Biochemist: The site mixes greasy side chains with lysines, arginines and exposed backbone, so a binder has to cover nonpolar surface without stranding polar groups. What are the two proteins?

Structural biologist: The target is a flavodoxin-like domain-containing protein from Bacillales, and its partner is an 81-residue helical minibinder. Every structure and outcome here is computed, not measured.

Biochemist: The target sequence is: MKTLIVYASRTGNTERLANILYEKSLEAGNETDYVEVGDVHVQKLSSYEACIVVTYTWGSGDLPREMIPLFKAFERADLWRLVTGVAGTGDQCYPHYCGAVDRFRDMLHAKTDLAVTLKVELAPQQSDVEKCSLFIDKLIARKRILLSAH

The starting binder is: SEERARRDIEILLQALLRESGMADVLTEEEKDELRAALREIAEEMKAESGKDLDLPYDYDGIYERAMAVMERVRARKEARQ

Here is the predicted structure of the unmutated complex.
């Protein structure tokens, strides 16, 4: 499955989460492109079978500034065949824990075939590694069923 | 929403019919039985979402449970022939 992982990170926790998902995607046999959001070519989104957005949350549940162009690119697109997942890090000390994950979730659910979301508090722990493996498995299973329906 | 749920049920039904090879063999009543089963399974599984790992619609989980219903429909149909 040709897969794109796009991430933004401020403190390194989100990049660590994205690295775990990247490793799990490769272990599952996906051809995986791994890019920081500032380097993404949004016009190439339709060339992928799956896309994973890995984000942190800014302010009181807001998108990071650097994620806004990607978010708007998805809003304008018709990518109903693209299987998507959203993962992110957050801090429960702030309002709207992982609110950027929720905003991407709702938008991708409407514009793509959203399969899975994952919220991680601060730095990923061993239990989060297991959840990352399941996250990848659910993306693959979603794509398989969509192909069977056609 | 209800419209999205109908779309998800139809996707799952078409996948089930194609994987089983039963699309041309089932009556509309038997297909409606499968739709009702898929909808019931989907409602049961909504309560199973984890707090951290969320599955907005667990297609493969629903599909796997629905295979048992498909096998019952197949067995009933074969017993009458």
């Amino acid at each position: 499955m040709k897969t794109l992982i796009v991430y933004a990170s401020r403190t390194g926790n989100t990049e660590r989460l994205a690295n775990i998902l990247y490793e799990k995607s490769l272990e599952a046999g996906n051809e995986t492109d791994y890019v920081e959001v500032g380097d993404v070519h949004v016009q190439k989104l339709s060339s992928y079978e799956a896309c994973i957005v890995v984000t942190y949350t800014w302010g009181s549940g807001d998108l990071p500034r650097e994620m806004i162009p990607l978010f708007k690119a998805f809003e304008r697109a018709d990518l109903w065949r693209l299987v998507t997942g959203v993962a992110g890090t957050g801090d429960q000390c702030y309002p709207h824990y992982c609110g950027a994950v929720d905003r991407f979730r709702d938008m991708l659910h409407a514009k793509t075939d959203l399969a899975v979301t994952l919220k991680v508090e601060l730095a990923p722990q061993q239990s989060d590694v297991e959840k990352c493996s399941l996250f990848i498995d659910k993306l693959i299973a979603r794509k398989r069923i969509l192909l069977s329906a056609h | 929403s209800e419209e999205r749920a109908r779309r998800d049920i139809e996707i799952l039904l078409q996948a089930l019919l194609r994987e089983s090879g039963m699309a041309d063999v089932l009556t509309e009543e038997e297909k409606d039985e499968l739709r009702a089963a898929l909808r019931e399974i989907a409602e049961e599984m909504k309560a199973e979402s984890g707090k951290d790992l969320d599955l907005p619609y667990d297609y493969d989980g629903i599909y796997e449970r629905a295979m048992a219903v498909m096998e019952r429909v197949r067995a009933r149909k074969e017993a009458r022939q």

Binder Leu53, in a loop, rests against target Val116, Leu118, Leu134 and Phe135. What happens to affinity with Leu53Gln?

Structural biologist: Predicted affinity falls, so the start remains our working design. The variant cannot be placed reliably, but a polar amide probably suits that hydrophobic patch poorly.

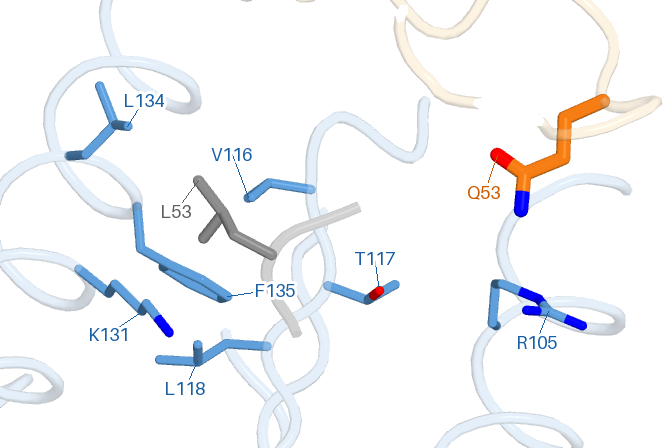
Binder Leu53Gln on the earlier pose, with the old side chain gray, the new one orange, and target residues including Leu118, Leu134 and Phe135 blue. The close-ups each come from a single predicted structure, whose polar contacts are dashed; some don't hold up in repeat predictions, and the text doesn't count them.

Biochemist: Arg18, in the binder's first helix, touches target Ala149 and His150 and hydrogen-bonds to the Ala149 backbone. How would Arg18Asn fare?

Structural biologist: Likely far better, and it joins the working design. Asparagine hydrogen-bonds to the backbone of both target Ser148 and Ala149. Its short amide may fit the end of that helix with less flexibility to give up than arginine.

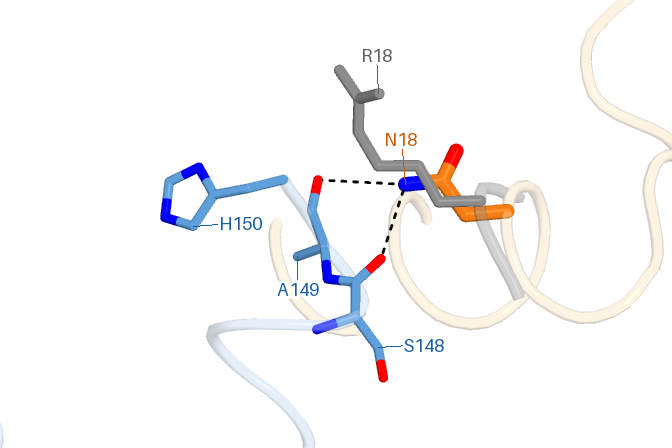
Binder Arg18Asn beside target Ser148, Ala149 and His150.

Biochemist: Binder Asp52, in the loop, pairs backbones with target Lys119 and forms a salt bridge with Lys131. What is the net effect of Asp52His?

Structural biologist: A large predicted loss in binding. Histidine only grazes Lys131, and both interactions disappear, as does a salt bridge from binder Arg7 to target Asp113. New links from binder Asp8 and Tyr59 to target Arg142 do not compensate. The carboxylate probably helps secure the loop.

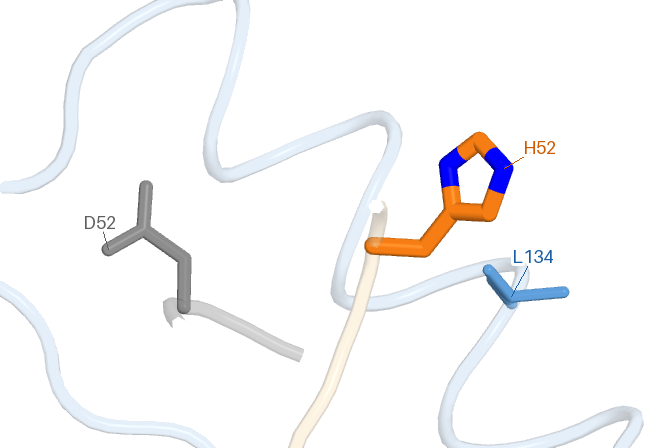
Binder Asp52His near target Leu134, with the old binder laid onto the new pose.

Biochemist: In the working design, Leu53 touches target Lys131 as well as its hydrophobic patch. What does Leu53Phe do to affinity?

Structural biologist: Modelled affinity falls sharply. Phenylalanine meets the same residues, and binder Asp8 and Tyr59 again engage target Arg142, so the contacts do not explain the drop. Perhaps a flat ring fits less well than branched leucine.

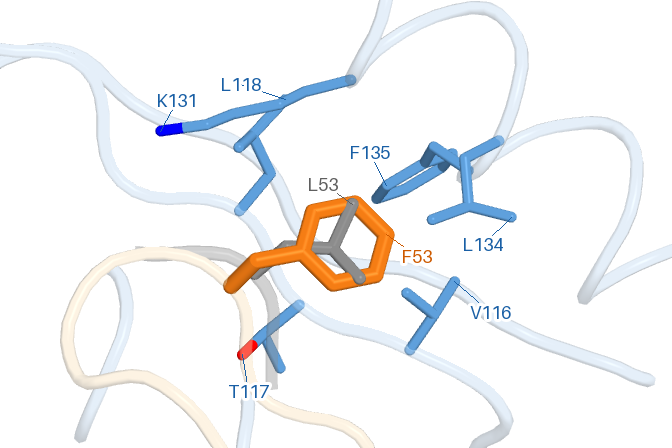
Binder Leu53Phe among target Val116, Leu118, Leu134 and Phe135.

Biochemist: Glu19, on the binder's first helix, lies against target Ser148 and hydrogen-bonds to it. How would Glu19Arg compare?

Structural biologist: Likely far worse, with no dependable placement on the target. Reversing the charge near target Arg144 could introduce repulsion as well as disturb the serine bond.

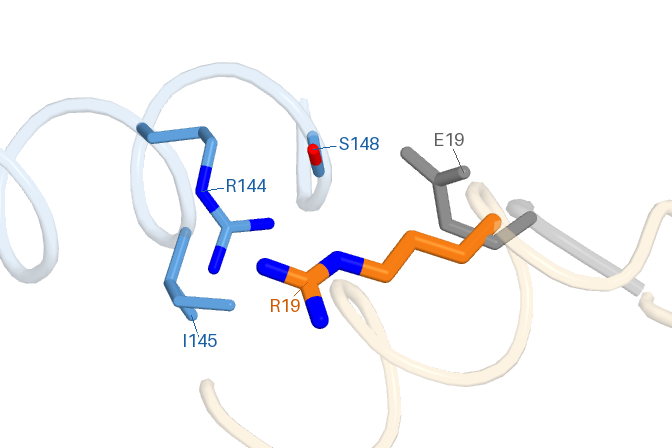
Binder Glu19Arg on the earlier pose, near target Arg144, Ile145 and Ser148.

Biochemist: Binder Pro56, in the loop, contacts target Leu114, while Tyr63, in the binder's third helix, contacts target Ile145. What is the net effect of Pro56Ile with Tyr63Met?

Structural biologist: A predicted gain in binding, and both are carried forward. Ile56 touches target Leu114 and Ala115, and its backbone hydrogen-bonds to the Ala115 backbone and to Arg142. Met63 stays on Ile145, while binder Asn18 loses its Ala149 bond and Leu53 leaves target Lys131. Replacing proline frees a backbone NH, which may help, but neither mutation can be credited alone.

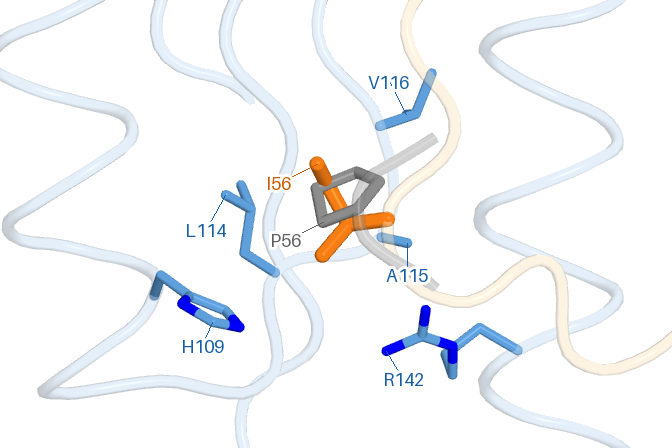
Binder Pro56Ile with target Leu114, Ala115 and Arg142.

Biochemist: Binder Ala15, in the first helix, sits against target Ser148 and Ala149. Binder Tyr59, in the third, lies on target Arg142, Ile145 and Leu146. How does affinity respond to Ala15Trp plus Tyr59Asp?

Structural biologist: It is predicted to fall steeply, and no trustworthy pose emerges. Tryptophan may crowd a close approach between helices, while aspartate gives up the ring's broad surface. Either could be responsible.

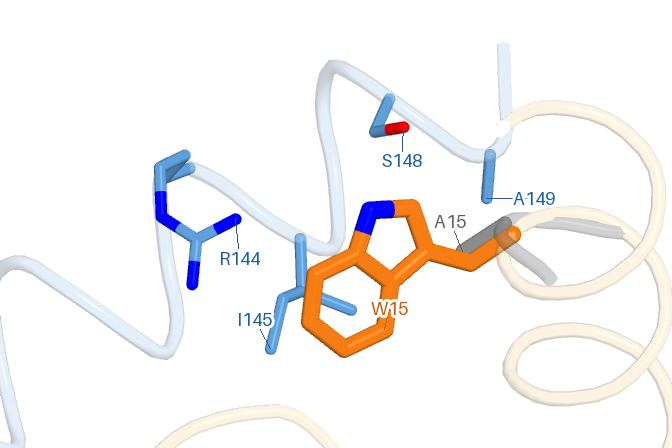
Binder Ala15Trp on the earlier pose, near target Ile145, Ser148 and Ala149.

Biochemist: With that same alanine on target Ser148 and Ala149, and binder Met63 on target Ile145, how would Ala15Ile with Met63Tyr fare?

Structural biologist: Likely far worse, again without a reliable pose. Earlier designs accommodate Tyr63, so I suspect the branched isoleucine, although this pair does not isolate it.

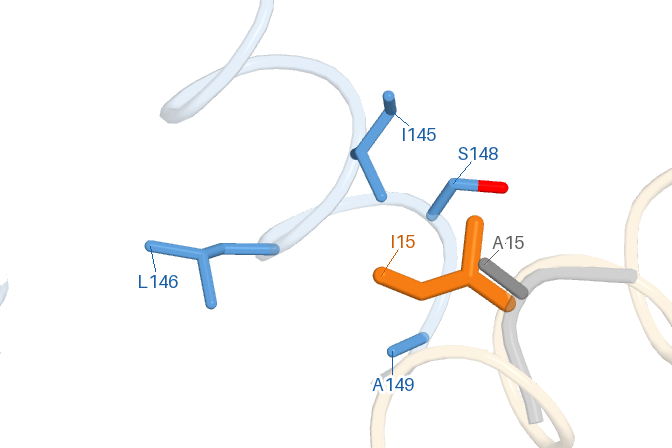
Binder Ala15Ile on the earlier pose, beside target Ile145, Leu146, Ser148 and Ala149.

Biochemist: What is the net effect of changing only that alanine, with Ala15Gln?

Structural biologist: A large loss in computed binding. Glutamine reaches target Ile145 and hydrogen-bonds to the Ala149 backbone, but binder Glu19 loses its hold on target Ser148. A need for a small residue at 15 would fit this result and the tryptophan and isoleucine variants too.

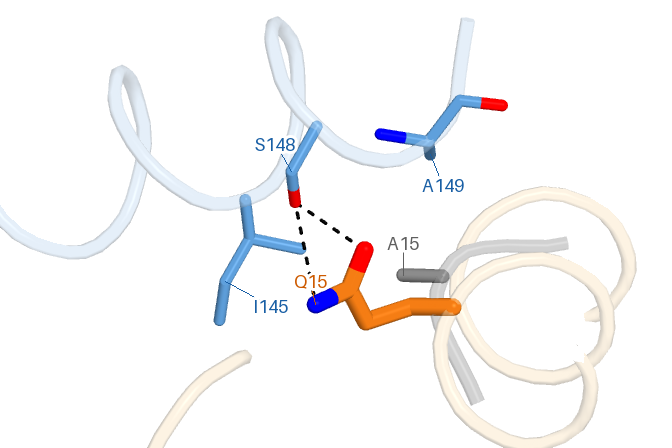
Binder Ala15Gln with target Ile145, Ser148 and Ala149.

Biochemist: Binder Leu53 still covers target Val116, Leu118, Leu134 and Phe135. What happens to affinity with Leu53Gly?

Structural biologist: Predicted affinity drops a long way. Glycine merely brushes target Lys119, and the binder shifts. Despite some new contacts elsewhere, binder Asp52 and Asp54 lose their backbone bonds to target Lys119 and Thr117, and the Lys131 salt bridge breaks. Leucine seems to hold its neighbours in register.

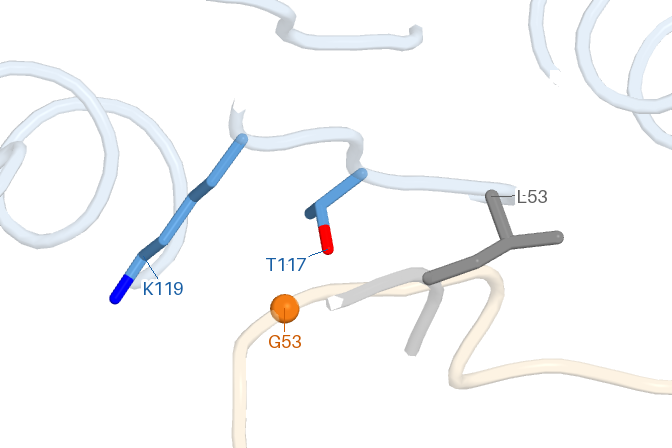
Binder Leu53Gly near target Thr117 and Lys119, with the old binder laid onto the new pose.

Biochemist: Ile11, in the binder's first helix, touches target Leu146, which binder Tyr59 also covers along with Arg142 and Ile145. How would Ile11Val with Tyr59Thr do?

Structural biologist: Likely far worse. Valine keeps Leu146, whereas threonine loses it but retains the other two and hydrogen-bonds to Arg142. Binder Leu53 and Leu55 also come off target Val116. Two smaller side chains may thin the packing, though their shares cannot be separated here.

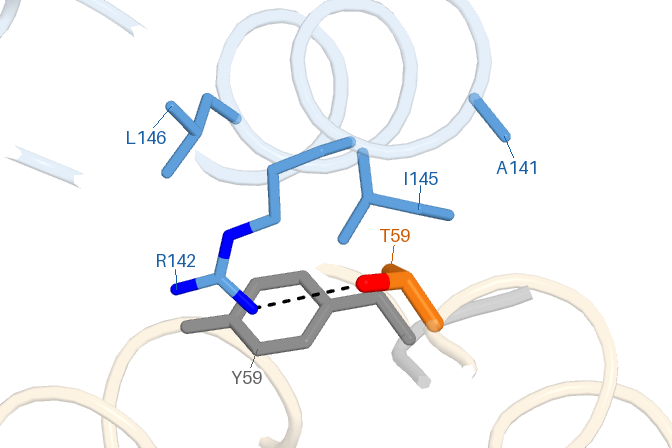
Binder Tyr59Thr with target Ala141, Arg142, Ile145 and Leu146.

Biochemist: Binder Tyr57, in the loop, hydrogen-bonds to target Arg142 through its backbone. What is the net effect of Tyr57Ile?

Structural biologist: A gain in predicted binding, so the working design takes Ile57. That bond persists, yet binder Ile56 loses its backbone bonds and Leu55 loses target Val116. The contacts do not explain the gain; isoleucine might favor a useful loop shape.

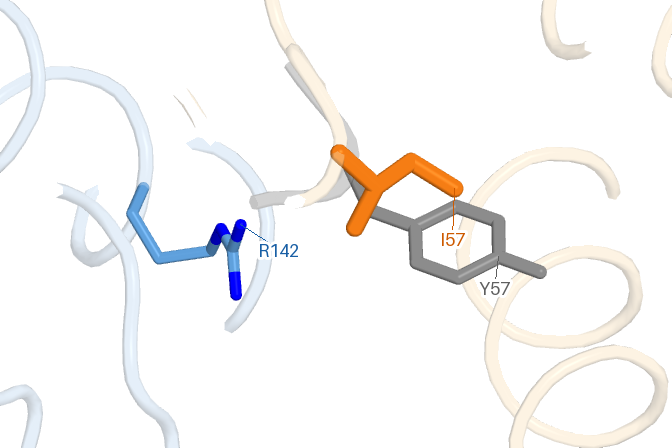
Binder Tyr57Ile beside target Arg142.

Biochemist: Arg4, in the binder's first helix, leans on target His109 and hydrogen-bonds to its backbone. Binder Ala15 still meets target Ser148 and Ala149. What do Arg4Ser and Ala15Tyr together do to affinity?

Structural biologist: Computed affinity falls heavily, and the pose is unresolved. That agrees with crowding at 15, but serine's shorter reach toward His109 may also matter.

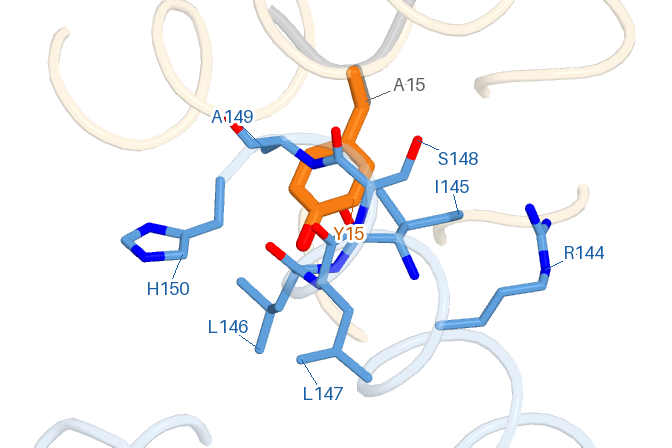
Binder Ala15Tyr on the earlier pose, along target Arg144 through His150.

Biochemist: Gln14, on the same binder helix, touches target Ala149. How would Gln14Glu fare?

Structural biologist: Likely on par with the working design, which keeps glutamine. The similarly shaped glutamate makes the same contact, suggesting that the added charge matters little here.

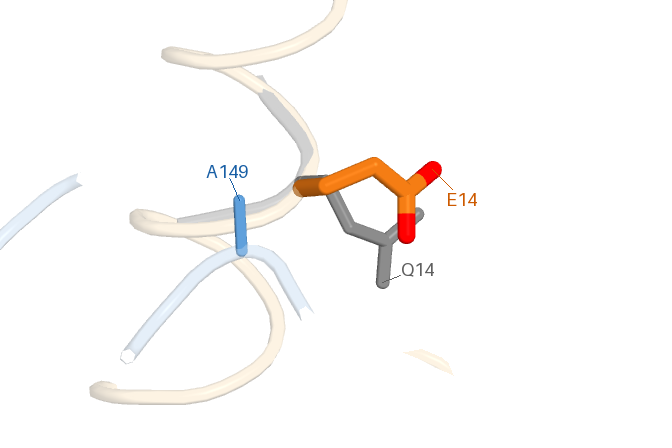
Binder Gln14Glu beside target Ala149.

Biochemist: Binder Arg7, also on that helix, now only skims target Trp80 and Asp113. What is the net effect of Arg7His?

Structural biologist: Essentially none on predicted binding, and arginine stays. Histidine makes no consistent target contact, so there is probably little to lose at this edge.

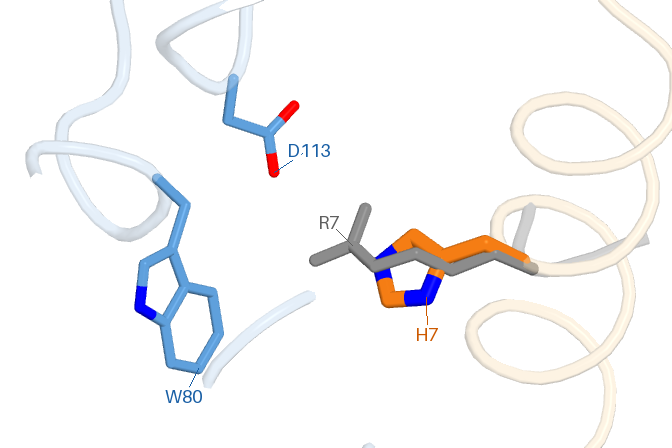
Binder Arg7His near target Trp80 and Asp113.

Biochemist: Binder Asp52 holds target Lys119 and Lys131, and binder Ile56 now contacts target Arg105, Leu114 and Ala115. What happens to affinity with Asp52Thr and Ile56Met?

Structural biologist: It is expected to fall. Threonine keeps the backbone bond and touches Lys131, but cannot form the salt bridge. Methionine retains isoleucine's partners and adds target His109. The missing charge is a plausible cause, as with histidine at 52, though methionine may contribute.

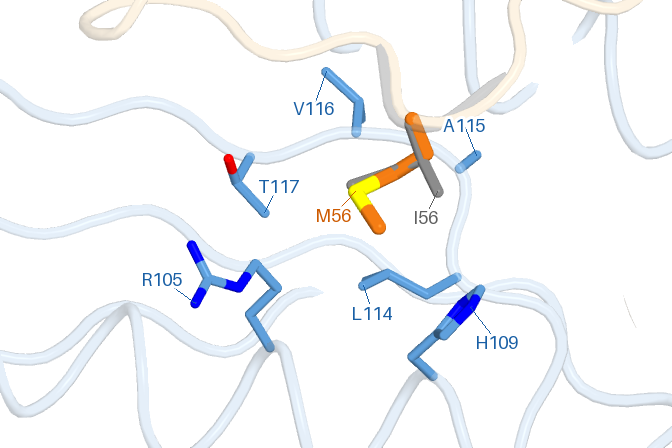
Binder Ile56Met with target Arg105, His109, Leu114 and Ala115.

Biochemist: Take binder Asp52 again, bridged to target Lys131, and binder Tyr59, now on target Arg142 and Ile145. How would Asp52Arg with Tyr59Glu compare?

Structural biologist: Likely far worse, with no convincing arrangement of the complex. Arginine could repel Lys131, and glutamate may replace the ring poorly even beside a positive residue. The two effects remain entangled.

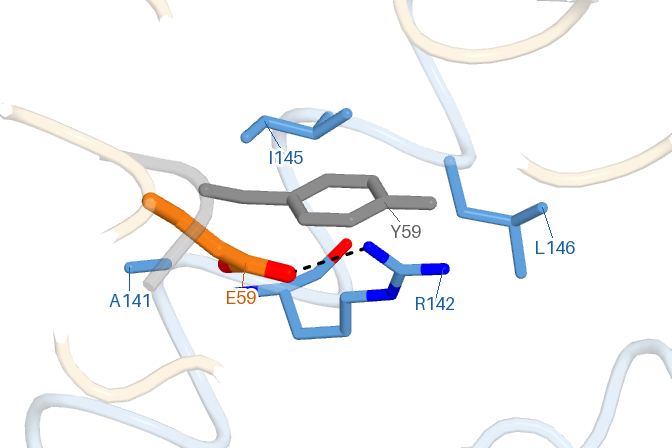
Binder Tyr59Glu on the earlier pose, near target Arg142, Ile145 and Leu146.

Biochemist: What is the net effect of Tyr59Thr alone, at that same contact with target Arg142 and Ile145?

Structural biologist: A large predicted loss in binding, without any change at Ile11. Threonine touches both residues, and binder Asp8 and Ile11 gain contacts, but Asp8 also nears the like-charged target Asp113. Binder Ala15 loses target Ala149, and binder Glu19 loses Ser148. The ring's bulk may set how the first helix sits.

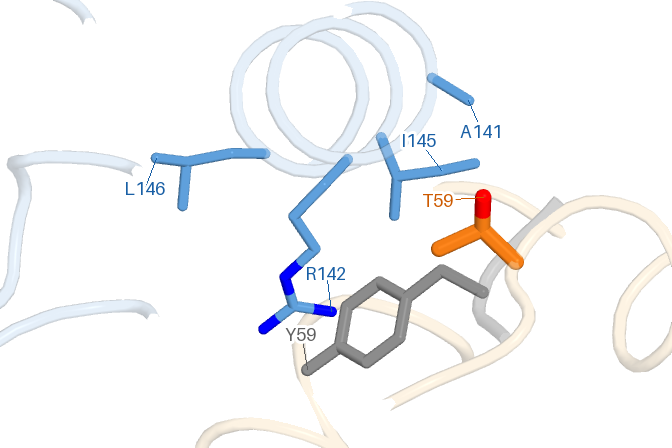
Binder Tyr59Thr among target Ala141, Arg142, Ile145 and Leu146.

Biochemist: Which design ranks best overall?

Structural biologist: The one carrying Arg18Asn, Pro56Ile, Tyr57Ile and Tyr63Met. It is predicted to bind far better than the start, with a confidently modelled interface.

Its sequence is: SEERARRDIEILLQALLNESGMADVLTEEEKDELRAALREIAEEMKAESGKDLDLIIDYDGIMERAMAVMERVRARKEARQ

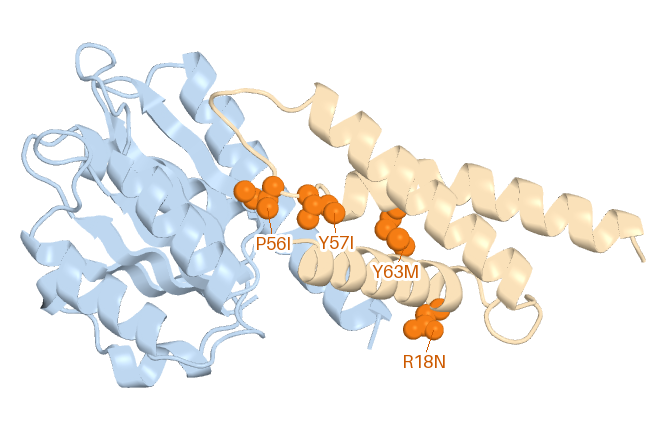
The whole final complex, with the target pale blue, the binder pale orange and side chains that differ from the start as orange spheres.

Biochemist: So what does this target want from a binder?

Structural biologist: The predictions favor a loop that pairs its backbone with target Thr117 and Lys119. Within it, they favor aspartate at 52, facing target Lys131, and leucine at 53, against target Leu118, Leu134 and Phe135. Isoleucine is preferred to tyrosine at 57, and Ile56 with Met63 is supported as a pair. Binder Asp58 and Asp60 bridge to target Lys138, although no variant tests them.

Along the target's last helix, the predictions favor binder Tyr59 for broad packing, a small Ala15, Asn18 for bonding to backbone, and an acidic Glu19 beside target Arg144 and Ser148. Binder positions 7 and 14 tolerate the changes tried. They disfavor bulk at 15, positive charge at 19, loss of the acid at 52, small or acidic replacements at 59, and a polar, aromatic or absent side chain at 53.